Client: What is the target, and where is its binding site?

Consultant: It is KhpA, a bacterial RNA-binding protein. The site is an exposed strand and the acidic patches beside it. Every structure and outcome here is a computational prediction, with no experimental measurement behind it.

Client: The target sequence is: MAVTDAVELIVKMLVKYPEDVGIQVNSFEPEEEDLSQLDISLQVHPDDRGRVIGRRGKTINALRTVIKAAAVKSQQRINIEVLDN

The starting nanobody, numbered sequentially along its chain, is: QVQLVESGGGSVQAGGSLRLSCAASGNLSNILVYGWFRQAPGKEREGVAALKVSDGSTYYADSVKGRFTVSLDNAKNTVYLQMNSLKPEDTALYYCAASNIIIPRRILRPELYQYWGQGTQVTVSA

A model of the two together, with the target as the first chain:
């Protein structure tokens, strides 16, 4: 299972409107490092943004922690952001 | 940095079949979805079928369900559209497209797709 599939799965389970969950990915290879950078941008229904972020950002930070831990196996640095709609 | 080249178009009588191919090349590591679109003269481009790369999930416009099948050969990076029971209203220029964005509700909307082939003509005569 790709890291982006795991992110998508978790976010769809958190939201009221899973069909509006958008995933955008960009990967980069910084010239001075062995690791690729993977930027994941999340789009969700406006009513779901708070569910994904959580109080004081606790939910989105928990997601970041788990995904970054999983990404060590794939040798990627992961950035996850929730887009404004 | 992503190139898409369609082939397999042609002329066929109604009731016939065609198989379109789309060879993808370049940096495909960020591609999440492939789509097939079509445009008849004087009409807007419309979504026909899409395939999610990670799990092979497929999506179809109502007008083609049961007649068209989208598939992907990952080893060849080639997307196919099998078109059966063709009708004159299927006549159009068919495009392959790809995106690093996937949103299920909008998967057949051309606005989500960044990379496009040049198109292949399909003509279905009565």
């Amino acid at each position: 299972m790709a890291v982006t599939d795991a992110v998508e799965l978790i976010v769809k389970m958190l939201v009221k409107y899973p069909e509006d969950v958008g995933i955008q990915v960009n990967s980069f290879e910084p010239e001075e490092e062995d690791l690729s950078q993977l930027d994941i941008s999340l789009q969700v229904h406006p009513d779901d943004r708070g569910r994904v972020i959580g109080r004081r950002g606790k939910t989105i930070n928990a997601l970041r922690t788990v995904i970054k831990a999983a990404a060590v196996k794939s040798q990627q640095r992961i950035n996850i952001e929730v887009l404004d709609n | 940095q992503v190139q898409l080249v369609e082939s397999g178009g042609g002329s066929v009588q109604a009731g016939g079949s065609l198989r379109l191919s789309c060879a993808a090349s370049g940096n495909l590591s960020n591609i999440l979805v492939y789509g097939w679109f079509r445009q008849a003269p004087g009409k807007e481009r419309e979504g026909v079928a899409a395939l999610k790369v990670s799990d092979g999930s497929t999506y179809y416009a109502d007008s083609v369900k049961g007649r068209f099948t989208v598939s992907l050969d990952n080893a060849k990076n080639t997307v196919y559209l099998q078109m059966n029971s063709l009708k004159p209203e299927d006549t159009a220029l068919y495009y392959c497209a790809a995106s690093n964005i996937i949103i299920p509700r909008r998967i057949l909307r051309p606005e989500l797709y960044q990379y496009w082939g040049q198109g292949t003509q399909v003509t279905v005569s009565a």

True or false: replacing the binder's Ile102 with Leu and Arg105 with Asn, both in CDR3, would improve binding.

Consultant: False, it is predicted to be far weaker. Leu102 keeps the backbone hydrogen bond to target Ile23. Asn105 hydrogen-bonds to target Asp20 but loses arginine's salt bridge there and the backbone bond to Glu19. Neighbouring packing also slips, suggesting a loosened loop.

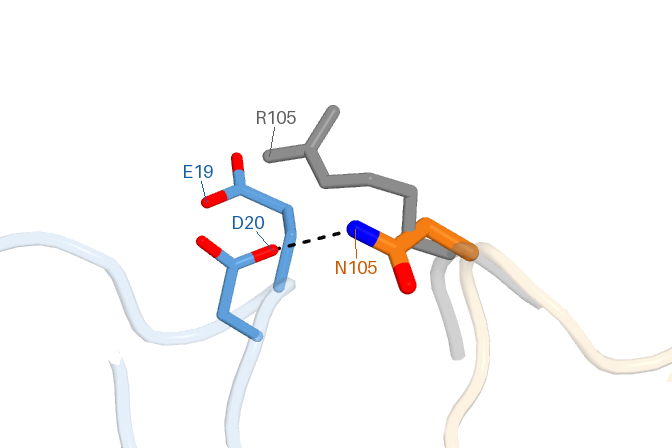
Binder Arg105 to Asn near target Glu19 and Asp20, with the old side chain gray, the new orange and target residues blue. The close-ups each come from a single predicted structure, whose polar contacts are dashed; the discussion ignores those that don't recur across predictions.

Client: Does Asn30 to Ser in CDR1, with Ile102 to Ala, gain affinity?

Consultant: No, predicted affinity falls sharply. Asn30 packs along target Val25, Asn26 and Ser27, hydrogen-bonding to the last. Both replacements shorten side chains, but no reliable binding arrangement emerges to show what is lost.

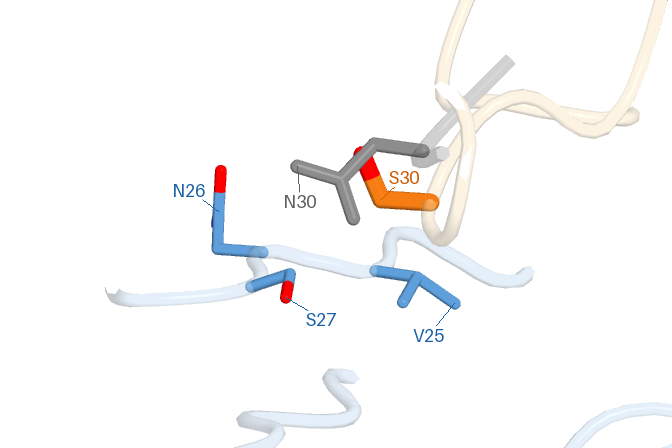
Binder Asn30 to Ser near target Val25, Asn26 and Ser27.

Client: Is CDR3's Ile101 to Ser, with Ile102 to Leu, expected to increase affinity?

Consultant: No, a large decrease is expected. Ile101 rests against target Gln24, and serine offers much less surface. The variant's placement is uncertain, so that explanation is tentative.

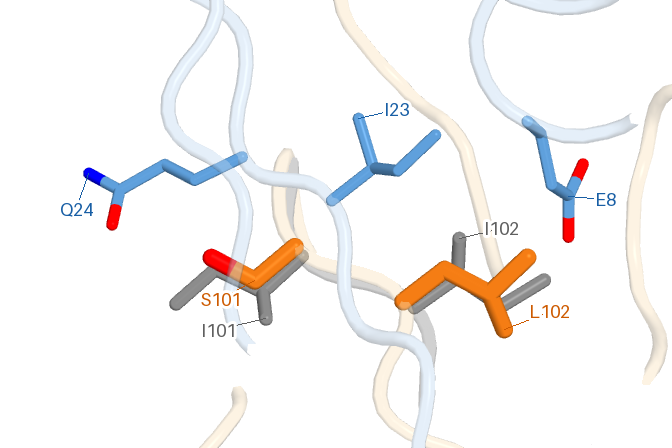
Binder Ile101 to Ser and Ile102 to Leu near target Glu8, Ile23 and Gln24.

Client: What's the verdict on Asn30 to Met and Leu32 to Glu, both in CDR1?

Consultant: Unfavourable, with much weaker predicted binding and no dependable pose. Methionine lacks Asn30's hydrogen-bonding amide, while glutamate puts charge where Leu32 meets the target's hydrophobic Ile23 and Val25. Either could hurt.

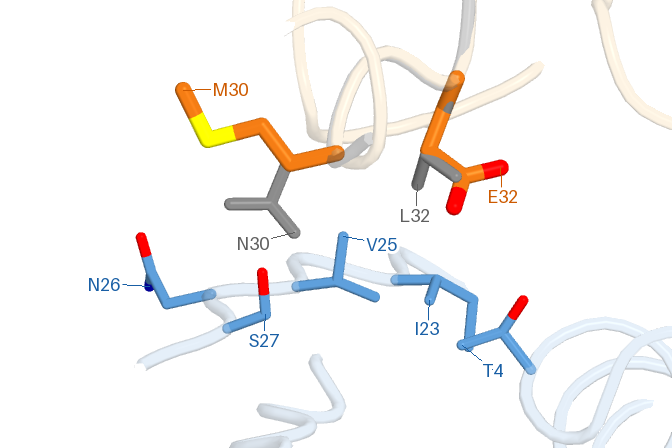
Binder Asn30 to Met and Leu32 to Glu, overlaid on the parent's pose, near target Ile23, Val25 and Ser27.

Client: What do Ile103 to Gln and Pro104 to Leu, in CDR3, do to affinity?

Consultant: They raise predicted affinity, and this candidate becomes the parent. Gln103 retains isoleucine's packing against target Asp20 and Gly22, reaches Val21, and adds a hydrogen bond to Asp20's backbone. Leu104 merely grazes Lys12, Glu19 and Val21, whereas proline sat against Glu19. The new bond plausibly helps, though the replacements are not separated.

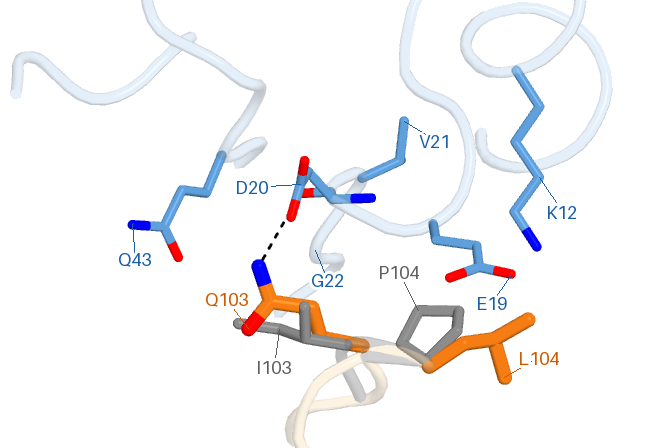
Binder Ile103 to Gln and Pro104 to Leu near target Glu19, Asp20, Val21 and Gly22.

Client: True or false: Ser29 to Glu in CDR1, with Gln103 to Val, would outperform this parent.

Consultant: False, it would fall far short in the prediction. Glu29 turns a glancing contact with target Ser27 into a hydrogen bond. However, Val103 gives up the Asp20 backbone bond and Val21 contact, and binder Lys52 now lies near the like-charged target Lys12. These costs apparently outweigh the gain.

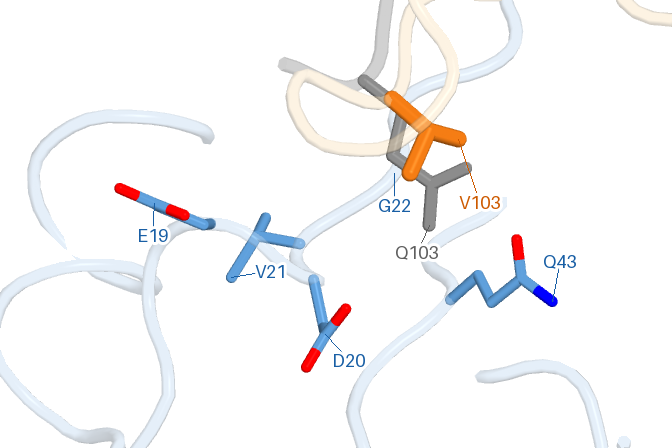
Binder Gln103 to Val near target Asp20, Val21 and Gly22.

Client: Is Leu32 to Asn with Ile102 to Met a gain in affinity?

Consultant: No, modelled affinity drops steeply, without a trustworthy pose. Polar asparagine probably suits target Val25 less than leucine does. Ile102 bonds to target Ile23 through its backbone, so the contacts say little about methionine's effect.

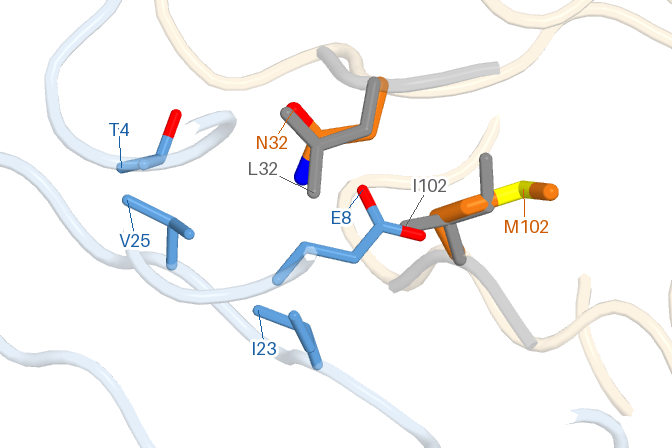
Binder Leu32 to Asn and Ile102 to Met near target Ile23 and Val25.

Client: Should Arg105 to Asn with Arg106 to Thr, both in CDR3, increase affinity?

Consultant: No, a decrease is expected. Asn105 keeps the backbone bond and packing with target Glu19, but a hydrogen bond replaces the Asp20 salt bridge. Thr106 loses arginine's faint contact with target Gln43. Removing positive charges beside an acidic patch is the likely cost.

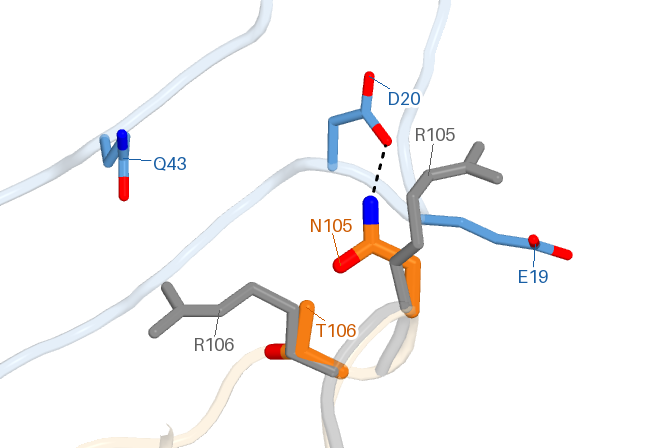
Binder Arg105 to Asn and Arg106 to Thr near target Glu19, Asp20 and Gln43.

Client: What's the verdict on Ser54 to Leu in CDR2, with Leu104 to Tyr?

Consultant: Unfavourable: computed binding is far weaker. Leu54 contacts target Met1 and Asp5 but forfeits serine's hydrogen bond to Asp5. Tyr104 lies against target Glu8 and Lys12, hydrogen-bonding to Glu8, while binder Gln103 and Arg105 lose packing around Glu19 and Asp20. The bulky ring may displace its neighbours.

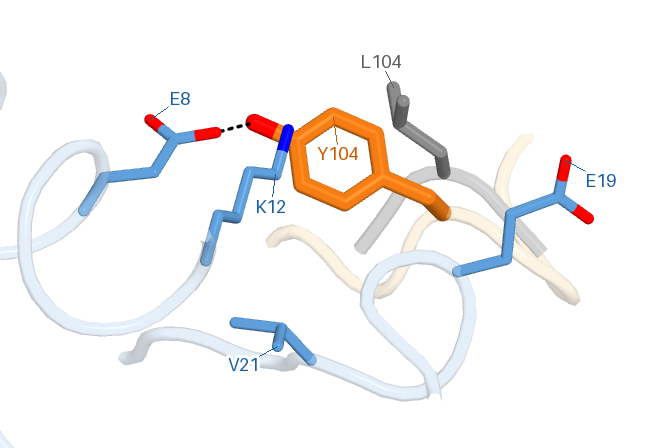
Binder Leu104 to Tyr near target Glu8, Lys12 and Glu19.

Client: What do Ile102 to Arg and Arg105 to Pro do to affinity?

Consultant: They lower it greatly in the prediction, leaving the pose unresolved. Proline has neither arginine's charge for target Asp20 nor a backbone NH, and Arg102 introduces a long, charged side chain where the loop pairs with target Ile23. Either might disrupt the fit.

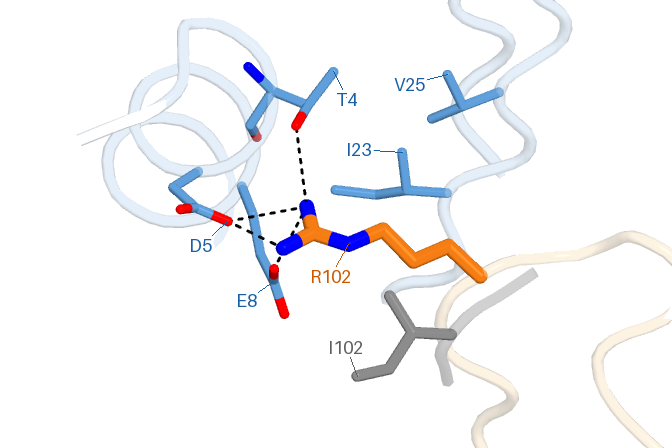
Binder Ile102 to Arg near target Asp5, Glu8 and Ile23.

Client: True or false: Gln103 to Leu with Arg105 to Ile would beat the parent.

Consultant: False, it is predicted to do much worse, with no convincing placement. Two hydrophobic side chains replace the amide and positive charge that engage target Asp20, probably leaving it poorly partnered.

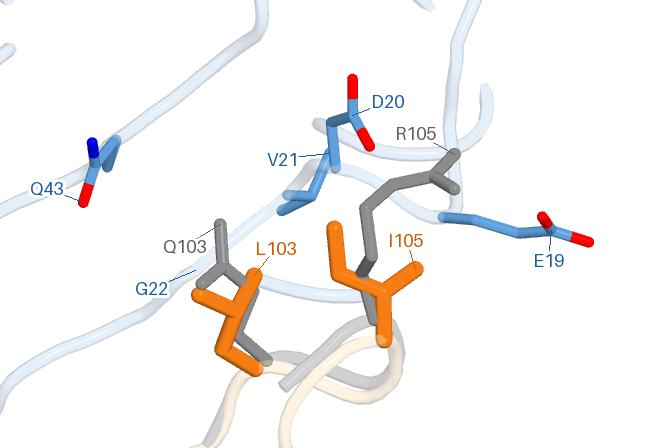
Binder Gln103 to Leu and Arg105 to Ile near target Glu19 and Asp20.

Client: Do Asn100 to Asp and Gln103 to Asp, both in CDR3, gain affinity?

Consultant: No, predicted affinity falls heavily and the pose is uncertain. Asn100 hydrogen-bonds to the target's Val25 backbone and Asn26. Aspartate's side chain cannot donate hydrogen bonds as these amides can, and at 103 it may repel target Glu19 and Asp20.

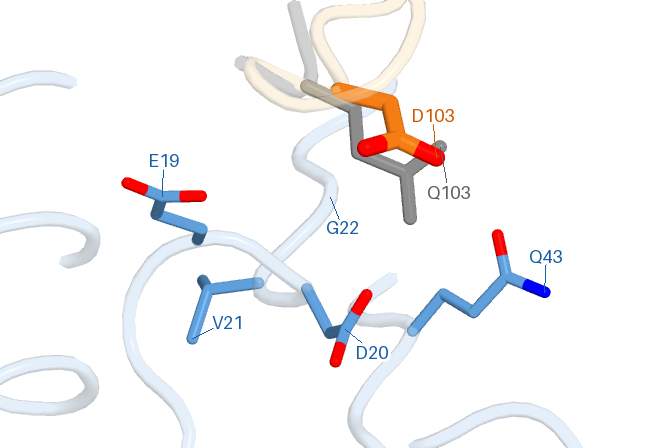
Binder Gln103 to Asp, overlaid on the parent's pose, near target Glu19 and Asp20.

Client: Is Gln103 to Ile with Arg106 to Leu expected to increase affinity?

Consultant: No, a large decrease is expected. Restored Ile103 touches target Asp20 and Gly22 but lacks glutamine's hydrogen bond and Val21 contact. Leu106 makes no lasting contact, where arginine brushed target Gln43. This again hints that the amide matters, though lost charge could contribute.

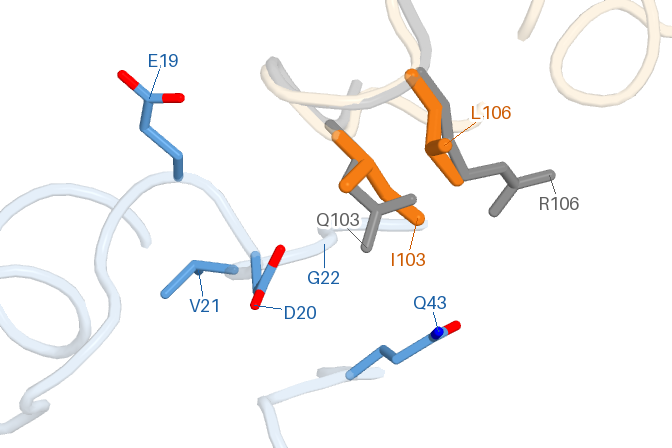
Binder Gln103 to Ile and Arg106 to Leu near target Asp20, Gly22 and Gln43.

Client: What's the verdict on Leu32 to Glu with Ile101 to Asn?

Consultant: Unfavourable, with far weaker modelled binding and no settled pose. Both replacements remove hydrophobic packing along the target strand, at Val25 and Gln24 respectively, which may explain it.

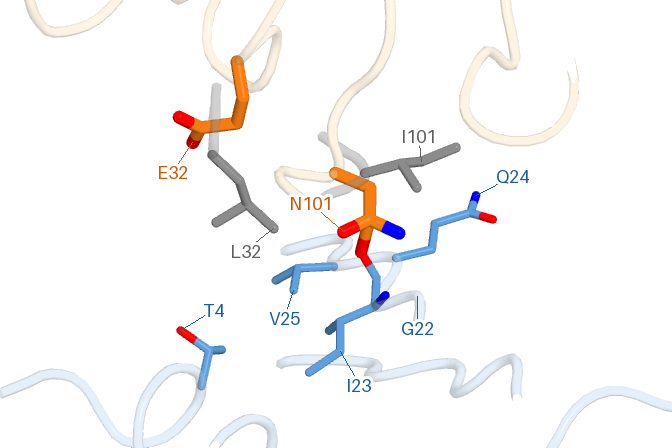
Binder Leu32 to Glu and Ile101 to Asn near target Gln24 and Val25.

Client: What do Ser54 to Ala and Ile101 to Leu do to affinity?

Consultant: They lower predicted affinity. Leu101 still lies against target Gln24, but Ala54, lacking a hydroxyl, loses the hydrogen bond to target Asp5 and hardly reaches it. Binder Lys52 also approaches target Lys12. The missing bond is a plausible cause.

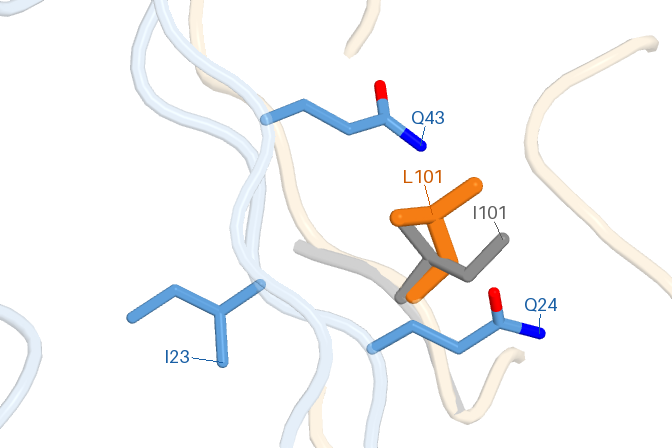
Binder Ile101 to Leu near target Ile23, Gln24 and Gln43.

Client: True or false: Asn100 to Phe with Ile101 to His would outperform the parent.

Consultant: False, predicted binding is much poorer. His101 maintains packing with target Gln24 and adds a hydrogen bond. Phe100 preserves the backbone pairing with target Val25 but loses asparagine's side-chain bonds to Val25 and Asn26, seemingly the greater effect.

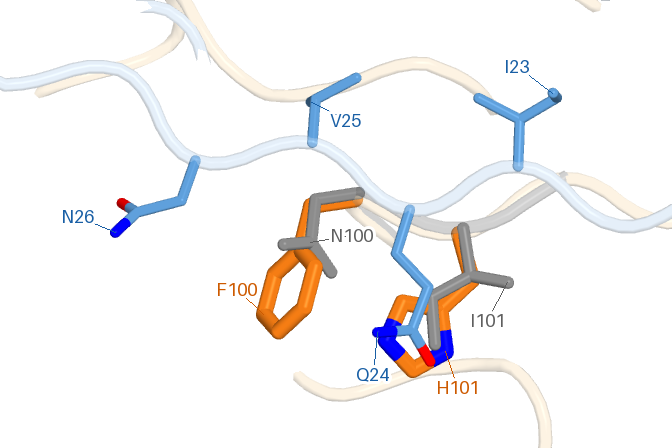
Binder Asn100 to Phe and Ile101 to His near target Gln24, Val25 and Asn26.

Client: Is Ser54 to Thr with Leu104 to Gln a gain in affinity?

Consultant: Yes, predicted affinity improves, and both are carried forward. Thr54 keeps the hydrogen bond to target Asp5 and, with its extra methyl, packs against Ala2 and Asp5. Gln104 settles against target Glu19, which leucine only skimmed. Either or both may be responsible.

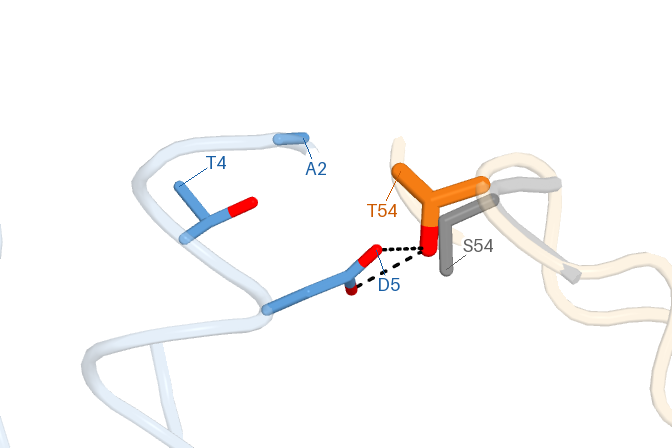
Binder Ser54 to Thr near target Ala2, Thr4 and Asp5.

Client: Which design is best overall?

Consultant: That candidate, which has a confidently modelled interface and differs from the start by Ser54 to Thr, Ile103 to Gln and Pro104 to Gln: QVQLVESGGGSVQAGGSLRLSCAASGNLSNILVYGWFRQAPGKEREGVAALKVTDGSTYYADSVKGRFTVSLDNAKNTVYLQMNSLKPEDTALYYCAASNIIQQRRILRPELYQYWGQGTQVTVSA

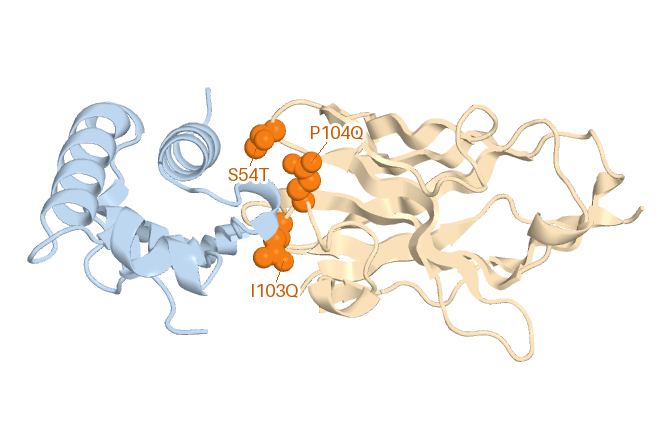
The final complex, with the target pale blue, the binder pale orange and the changed side chains as orange spheres.

Client: What does this target want from a binder?

Consultant: The predictions favour CDR3 pairing with the target's backbone, through binder Asn100, Ile102 and Arg105 against Val25, Ile23 and Glu19. Along the strand, they favour hydrogen-bonding amides at binder positions 30 and 100 and hydrophobic side chains at 32, 101 and 102.

The acidic patches appear to suit positive or polar partners: binder Arg105 forms salt bridges with target Glu19 and Asp20, and binder Lys52 with Asp5 and Glu8. Glutamines at 103 and 104 and a small hydroxyl-bearing residue at 54 complete the fit.

The predictions discourage polar residues at 32, hydrophobic or acidic ones at 103, a bulky ring at 104, and removing Arg105's charge. Because every candidate pairs two replacements, these individual preferences remain inferences.